# Nanobody variants against an anti-sigma factor antagonist

Target, an anti-sigma factor antagonist from Micromonosporaceae: MAFDCTIERQDDRLVVVPEGDIDVASAAAMRQVLQQIMDRREYHHIDVDMRAVTFLDSSGLGMFVAAHRAATARGVALRLIEPGPVVRMVLEVTNLNEVLTGTTAQPS

Starting nanobody: QLQLVESGGGLVQAGGSMRLSCAASGSISTYSMGWHRQAPGKQRELVAAIGVLFTLYDDSVKGRFTISRDNTKNTVYLQMNSLKVEDTAVYYCARSDGSFFSADYWGQGTQVTVSS

Folding the sequences together gives this model.
Amino acid sequence: MAFDCTIERQDDRLVVVPEGDIDVASAAAMRQVLQQIMDRREYHHIDVDMRAVTFLDSSGLGMFVAAHRAATARGVALRLIEPGPVVRMVLEVTNLNEVLTGTTAQPS
Amino acid sequence: QLQLVESGGGLVQAGGSMRLSCAASGSISTYSMGWHRQAPGKQRELVAAIGVLFTLYDDSVKGRFTISRDNTKNTVYLQMNSLKVEDTAVYYCARSDGSFFSADYWGQGTQVTVSS
């Protein structure tokens, strides 16, 4: 399945926009790129726009969990945004929606 | 001994378009390729990069520049639209082994001058 990812810098925020399936190979590539971003220590926010993601398996999910932990350790806010129905279901079934999207962190 | 040769630079009016090419003497298909630029008196900065699965743009060029590659010709391109005077710089092609932010090999550079 074709996979493509665009990365856009917006001040101290990076918007990562994957398209297609996140499986073993694409997850490994994303992990490397996210690591390089965090190593530069120039960015305090990483938003992963999930709206064009058509498939997310355990390799992809594990990669996002690990990246979120690494980001938190560095004071970087990493979150998944705009999950479509498939991604949302995966996050709900695995009980990771709150951790990875932060959607329940809003007080009001 | 990989060689990278840039071409396509020159003088262009603000608002115009230009396409840069970077011909590599060897395979680029498994590497990250990038375009960097250096204006007089400034540090070299990454403009755009393309890996196997990823494309990265600096926000100053997003929506105006497009990086692409032709692995069968071992060539990387930078299409530059809506050019601004501040885009004036020497543009360098680069190759790295998986990193977007560093390079193992550099071209000699091609001058792009945007006049108003």

The site combined a target strand, F3 to R9, with a helix carrying V33, Q36 and I37 and the loop beyond it. The binder's CDR2 paired with the strand, while CDR3 lay against the helix. Numbering is sequential along each chain and follows no antibody scheme. All structures and binding effects were computed and would need confirming by experiment.

## 1. L56N, D58L, F101N

Binder L56 rested on target I7, D58 formed a salt bridge with R9, and F101 covered Q36, I37 and R40. According to the structural model, these swaps greatly decreased binding relative to the start. No reliable pose emerged, perhaps because nonpolar packing and a charge pair were removed together.

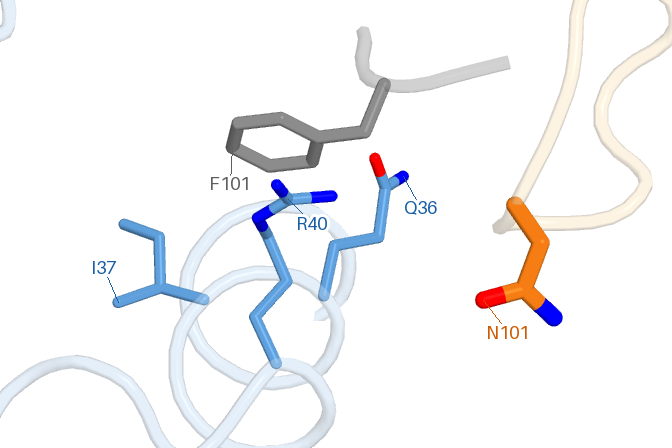
F101N beside target Q36, I37 and R40, with the old side chain gray, the new one orange and target residues blue. In every panel, a dashed line is a polar contact in that particular model; the text follows the consensus of the predictions, so the two can differ.

## 2. L56W, S99N, F101E

Binder L56 and F101 began with those same contacts, and S99 grazed target Q36. For this candidate, predicted binding worsened sharply. Its placement was uncertain. Tryptophan may have been too bulky near target I7, and glutamate too polar near I37.

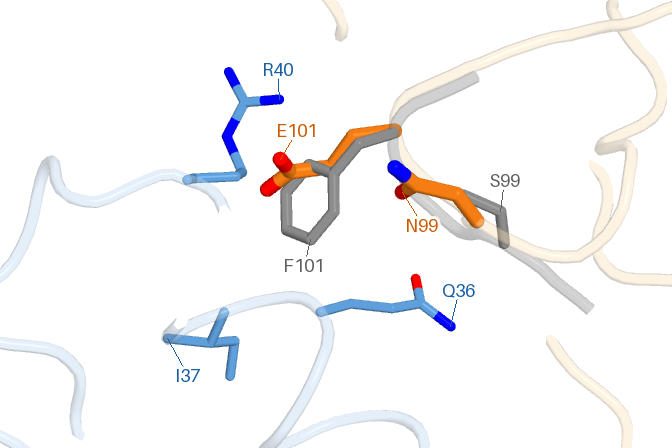
F101E and S99N beside target Q36, I37 and R40.

## 3. S32T, F54Y

Binder S32 had no lasting contact, while F54 lay against target C5 and V33. The variant was expected to bind much more strongly than the start and became the working design.

T32 still had no steady partner, and Y54 met target F3 and V33. The pose moved: binder L53 and T55 made backbone hydrogen bonds to target F3, giving up those to C5 and I7 respectively. Tyrosine plausibly favored this strand alignment, though neither swap was tried alone.

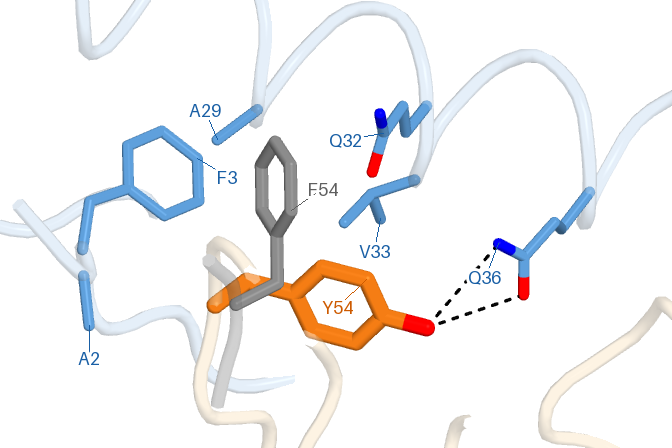
F54Y among target F3, A29, Q32, V33 and Q36.

## 4. L56Q, S99G

Binder L56 now sat among target C5, I7 and V33, and S99 brushed Q36 and R40. In the model, the pair bound far less well than the working design. No dependable pose was found. A polar amide probably suited leucine's hydrophobic patch poorly, and glycine may have loosened CDR3.

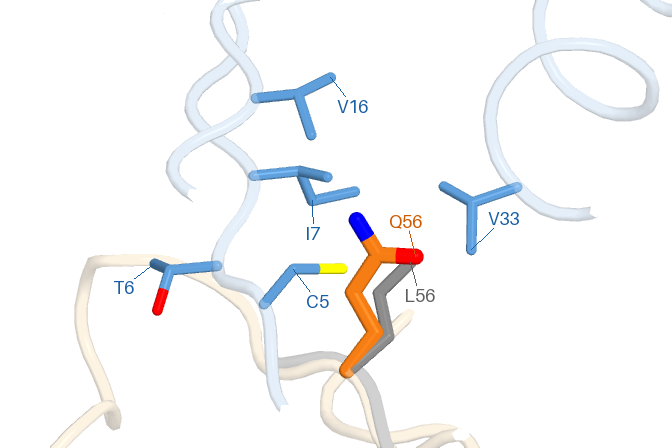
L56Q near target C5, I7 and V33.

## 5. Y54F, F100P

Binder Y54 touched target F3 and V33. F100 lay on V33, Q36 and I37, with a backbone hydrogen bond to Q36. With both swapped, computed binding worsened. F54 only skimmed target M1, F3 and A29, and P100 kept just the packing on Q36. Proline lacks a backbone NH, which could explain the lost bond.

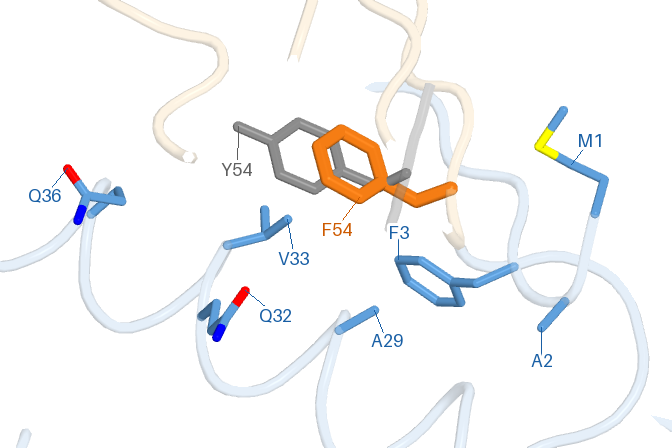
Y54F near target M1, F3, A29 and V33.

## 6. L56W, S99T, F101P

Binder L56 contacted target C5, I7 and V33, S99 was peripheral, and F101 nestled among I7, L14, I37, R40 and Y43. This candidate was predicted to bind far more weakly than the working design. It could not be placed reliably, possibly because both hydrophobic anchors changed shape.

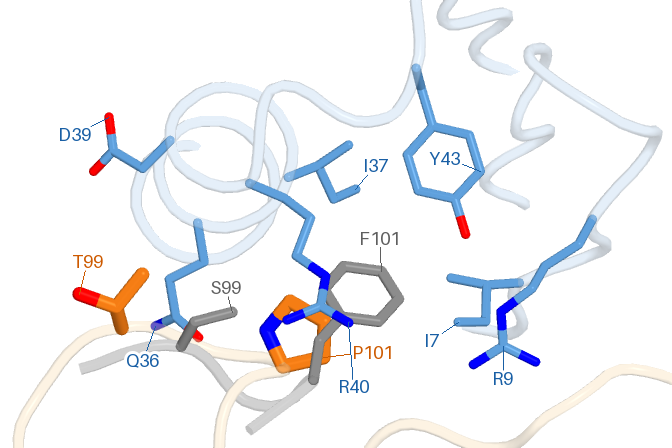
F101P and S99T near target I7, Q36, I37, R40 and Y43.

## 7. L53V, L56F, F101L

Binder L53 paired with the backbone of target F3 and touched A29, while L56 and F101 held the hydrophobic contacts just described. According to the model, the swaps greatly decreased binding.

The strand pairing slid back toward its starting alignment. F56 met target I7 and R9, and L101 reached only R40 and Y43. Keeping these positions nonpolar was apparently not enough.

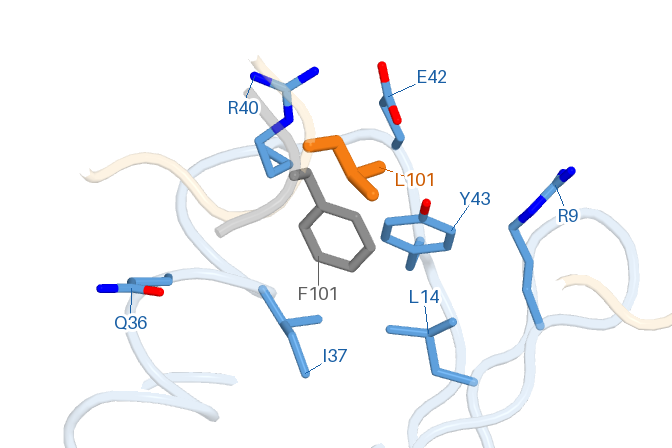
F101L near target L14, I37, R40 and Y43.

## 8. L53N, Y57R, F100L

Binder L53 paired with target F3, Y57 made backbone bonds to C5 and I7, and F100 lay on V33, Q36 and I37. Here predicted binding improved greatly, and all three swaps joined the working design.

N53 and R57 kept the backbone bonds, and R57 added a salt bridge to target D4. L100 packed against Q36 and I37 and bonded to the Q36 backbone. Elsewhere, binder T32, L46 and D97 gained polar contacts with target Q36, R9 and R40 respectively, while binder F101 left R40. The new charge pairs likely helped, but no single swap could be credited.

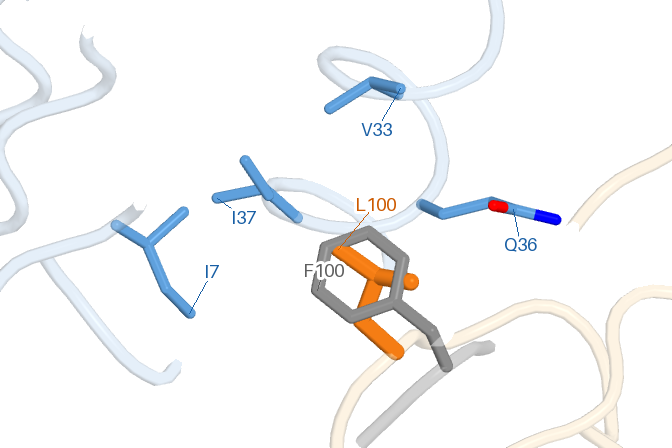
F100L beside target I7, V33, Q36 and I37.

## 9. D97E, S99K

Binder D97 formed a salt bridge with target R40, and S99 lightly touched Q36, D39, R40 and E42. The variant was expected to bind about as well as the working design and was not kept.

The salt bridge and some helix contacts disappeared, and K99 merely grazed target Q36. Binder F101 gained packing and a backbone hydrogen bond with R40, which may have compensated.

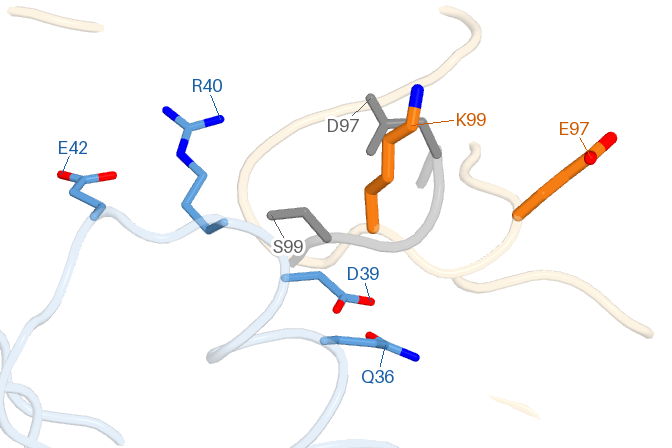
S99K and D97E near target Q36, D39, R40 and E42.

## 10. N53S, L100A, F101V

Binder N53 paired with target F3, L100 covered Q36 and I37, and F101 touched I7, L14, I37, E42 and Y43. The model indicated a large decrease in binding. S53 kept its backbone bond, but A100 hardly reached the helix and V101 retained only target I37. The smaller side chains probably left this surface underfilled.

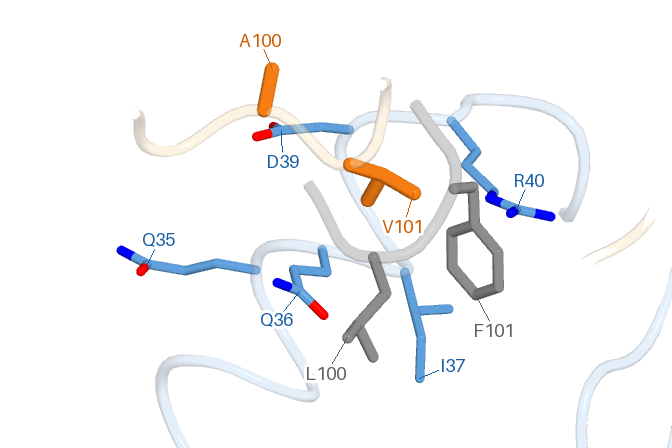
F101V and L100A near target Q36, I37, D39 and R40.

## 11. N53V, R57F

Binder N53 and R57 both bonded to the target strand's backbone, and R57 also paired with D4. After these swaps, computed binding worsened steeply, with no trustworthy pose. Losing the positive charge beside target D4 was one plausible cause.

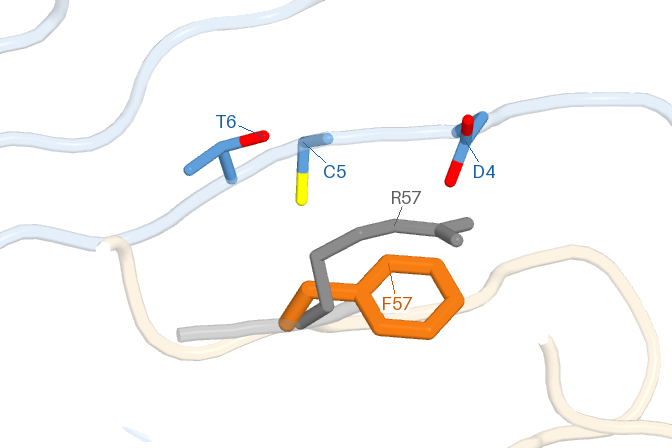
R57F beside target D4, C5 and T6.

## 12. T55S, D58Y, L100I

Binder T55 hydrogen-bonded to target F3, D4 and C5, D58 paired with R9, and L100 rested on Q36 and I37. The candidate was predicted to bind much more weakly than the working design. No pose was firm enough to interpret. Tyrosine could not supply the charge for target R9, though the two subtler swaps may also have mattered.

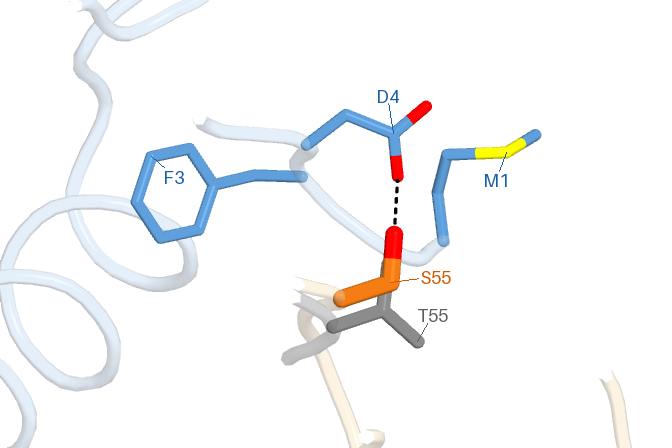
T55S beside target M1, F3 and D4.

## 13. Y54F, R57Y

Binder Y54 touched target F3, Q32 and V33 and hydrogen-bonded to Q36, while R57 engaged D4, C5 and I7. According to the model, restoring both starting residues decreased binding.

The strand pairing slid, putting Y57 opposite target I7 and R9, and F54 against C5, I7, V33 and Q36. The lost hydroxyl and salt bridge may have helped hold the previous alignment.

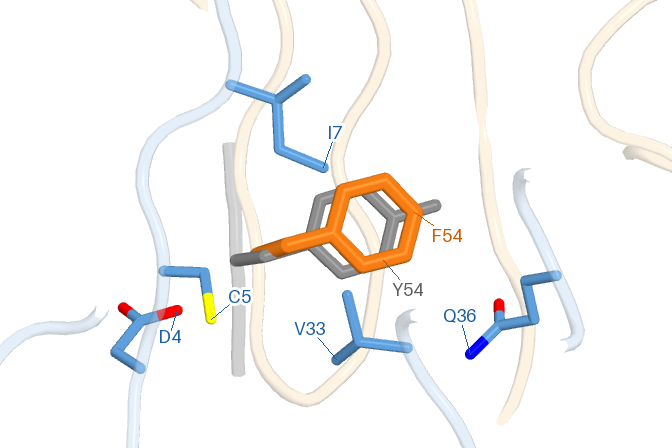
Y54F among target D4, C5, I7, V33 and Q36.

## 14. Y54H, L56F

Binder Y54 spanned target F3 and the helix, and L56 lay on C5 and I7. For this pair, predicted binding worsened greatly. Both new residues kept the same partners, including the hydrogen bond to target Q36. Binder L100 lost target I37 and binder R57 gained T6, but the contacts did not explain so large a drop.

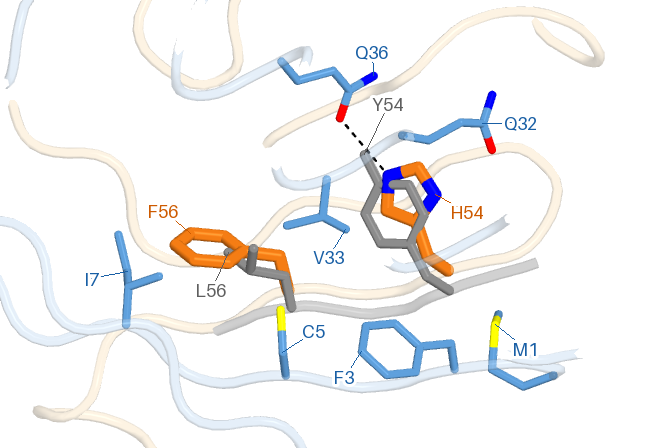
Y54H and L56F near target F3, C5, I7, Q32, V33 and Q36.

## 15. I50P, G98E

Binder I50 had no persistent contact, and G98 brushed target Q36 and D39. The variant was expected to bind far more weakly than the working design. It had no convincing pose. Proline may have distorted the approach to CDR2, and glutamate may have strained CDR3 or repelled target D39.

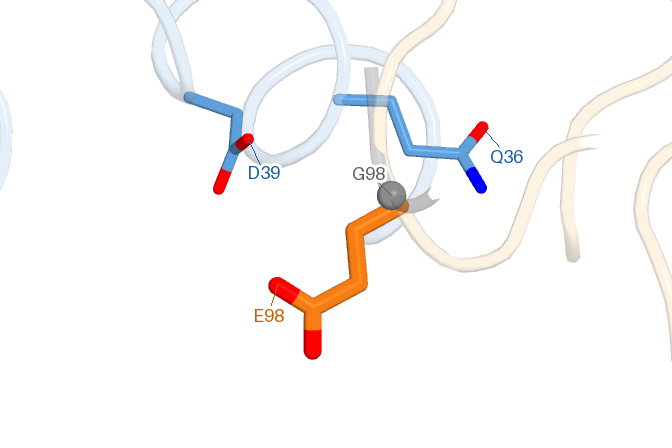
G98E beside target Q36 and D39.

## 16. T32E, R57T, G98Y

Binder T32 hydrogen-bonded to target Q36, R57 engaged D4, C5 and I7, and G98 skimmed the helix. In the model, these swaps greatly decreased binding.

E32 lost its partner, Y98 only grazed target R40, and T57 slid along to I7 and R9. Binder Y54 lost target F3 and Q36. The slip resembled that of candidate 13, again suggesting that arginine helped fix the alignment.

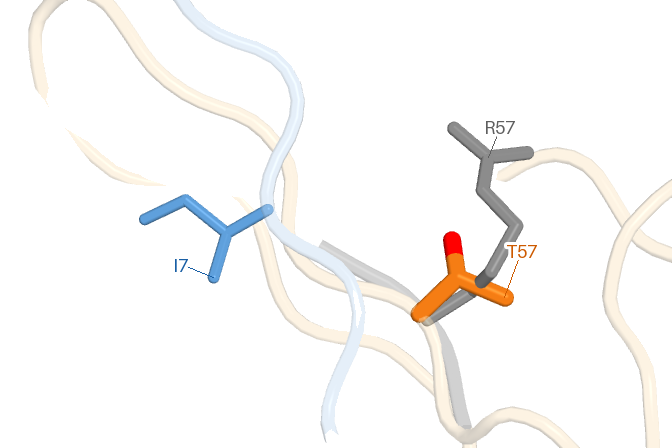
R57T beside target I7.

## The resulting design

Candidate 8 ranked best overall, carrying S32T, L53N, F54Y, Y57R and F100L. Its interface was modelled with confidence, and its predicted binding was far stronger than the start's.

Final sequence: QLQLVESGGGLVQAGGSMRLSCAASGSISTYTMGWHRQAPGKQRELVAAIGVNYTLRDDSVKGRFTISRDNTKNTVYLQMNSLKVEDTAVYYCARSDGSLFSADYWGQGTQVTVSS

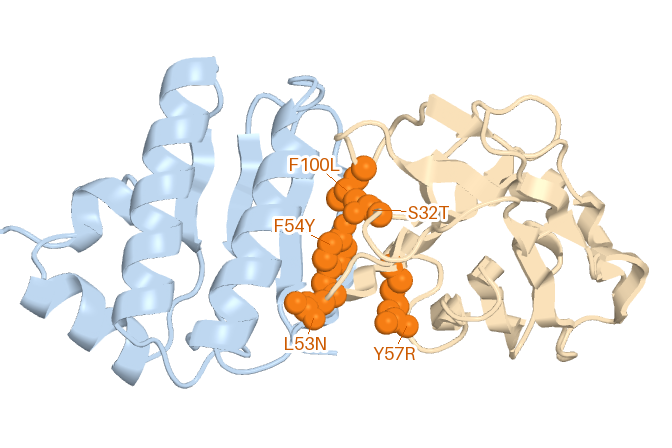
The final complex, with the target pale blue, the binder pale orange and side chains that differ from the start as orange spheres.

## What this target wants

The predictions favored a CDR2 whose backbone at positions 53, 55 and 57 paired with target F3, C5 and I7. Polar side chains complemented that strand, with binder T55 and R57 meeting target D4, and binder D58 meeting R9.

Between strand and helix, they favored tyrosine at binder position 54 for packing and a hydrogen bond to target Q36, leucine at 56 against target C5 and I7, and phenylalanine at 101 among target I7, L14, I37 and Y43. Leucine at binder position 100 suited the helix face. The salt bridge from binder D97 appeared replaceable.

Swaps always came in groups, so these preferences remain inferences. The predictions argued against changing binder L56 or F101, even to other hydrophobic residues, removing the charges at 57 and 58, shrinking 100 to alanine, enlarging G98, or placing proline in the binding loops.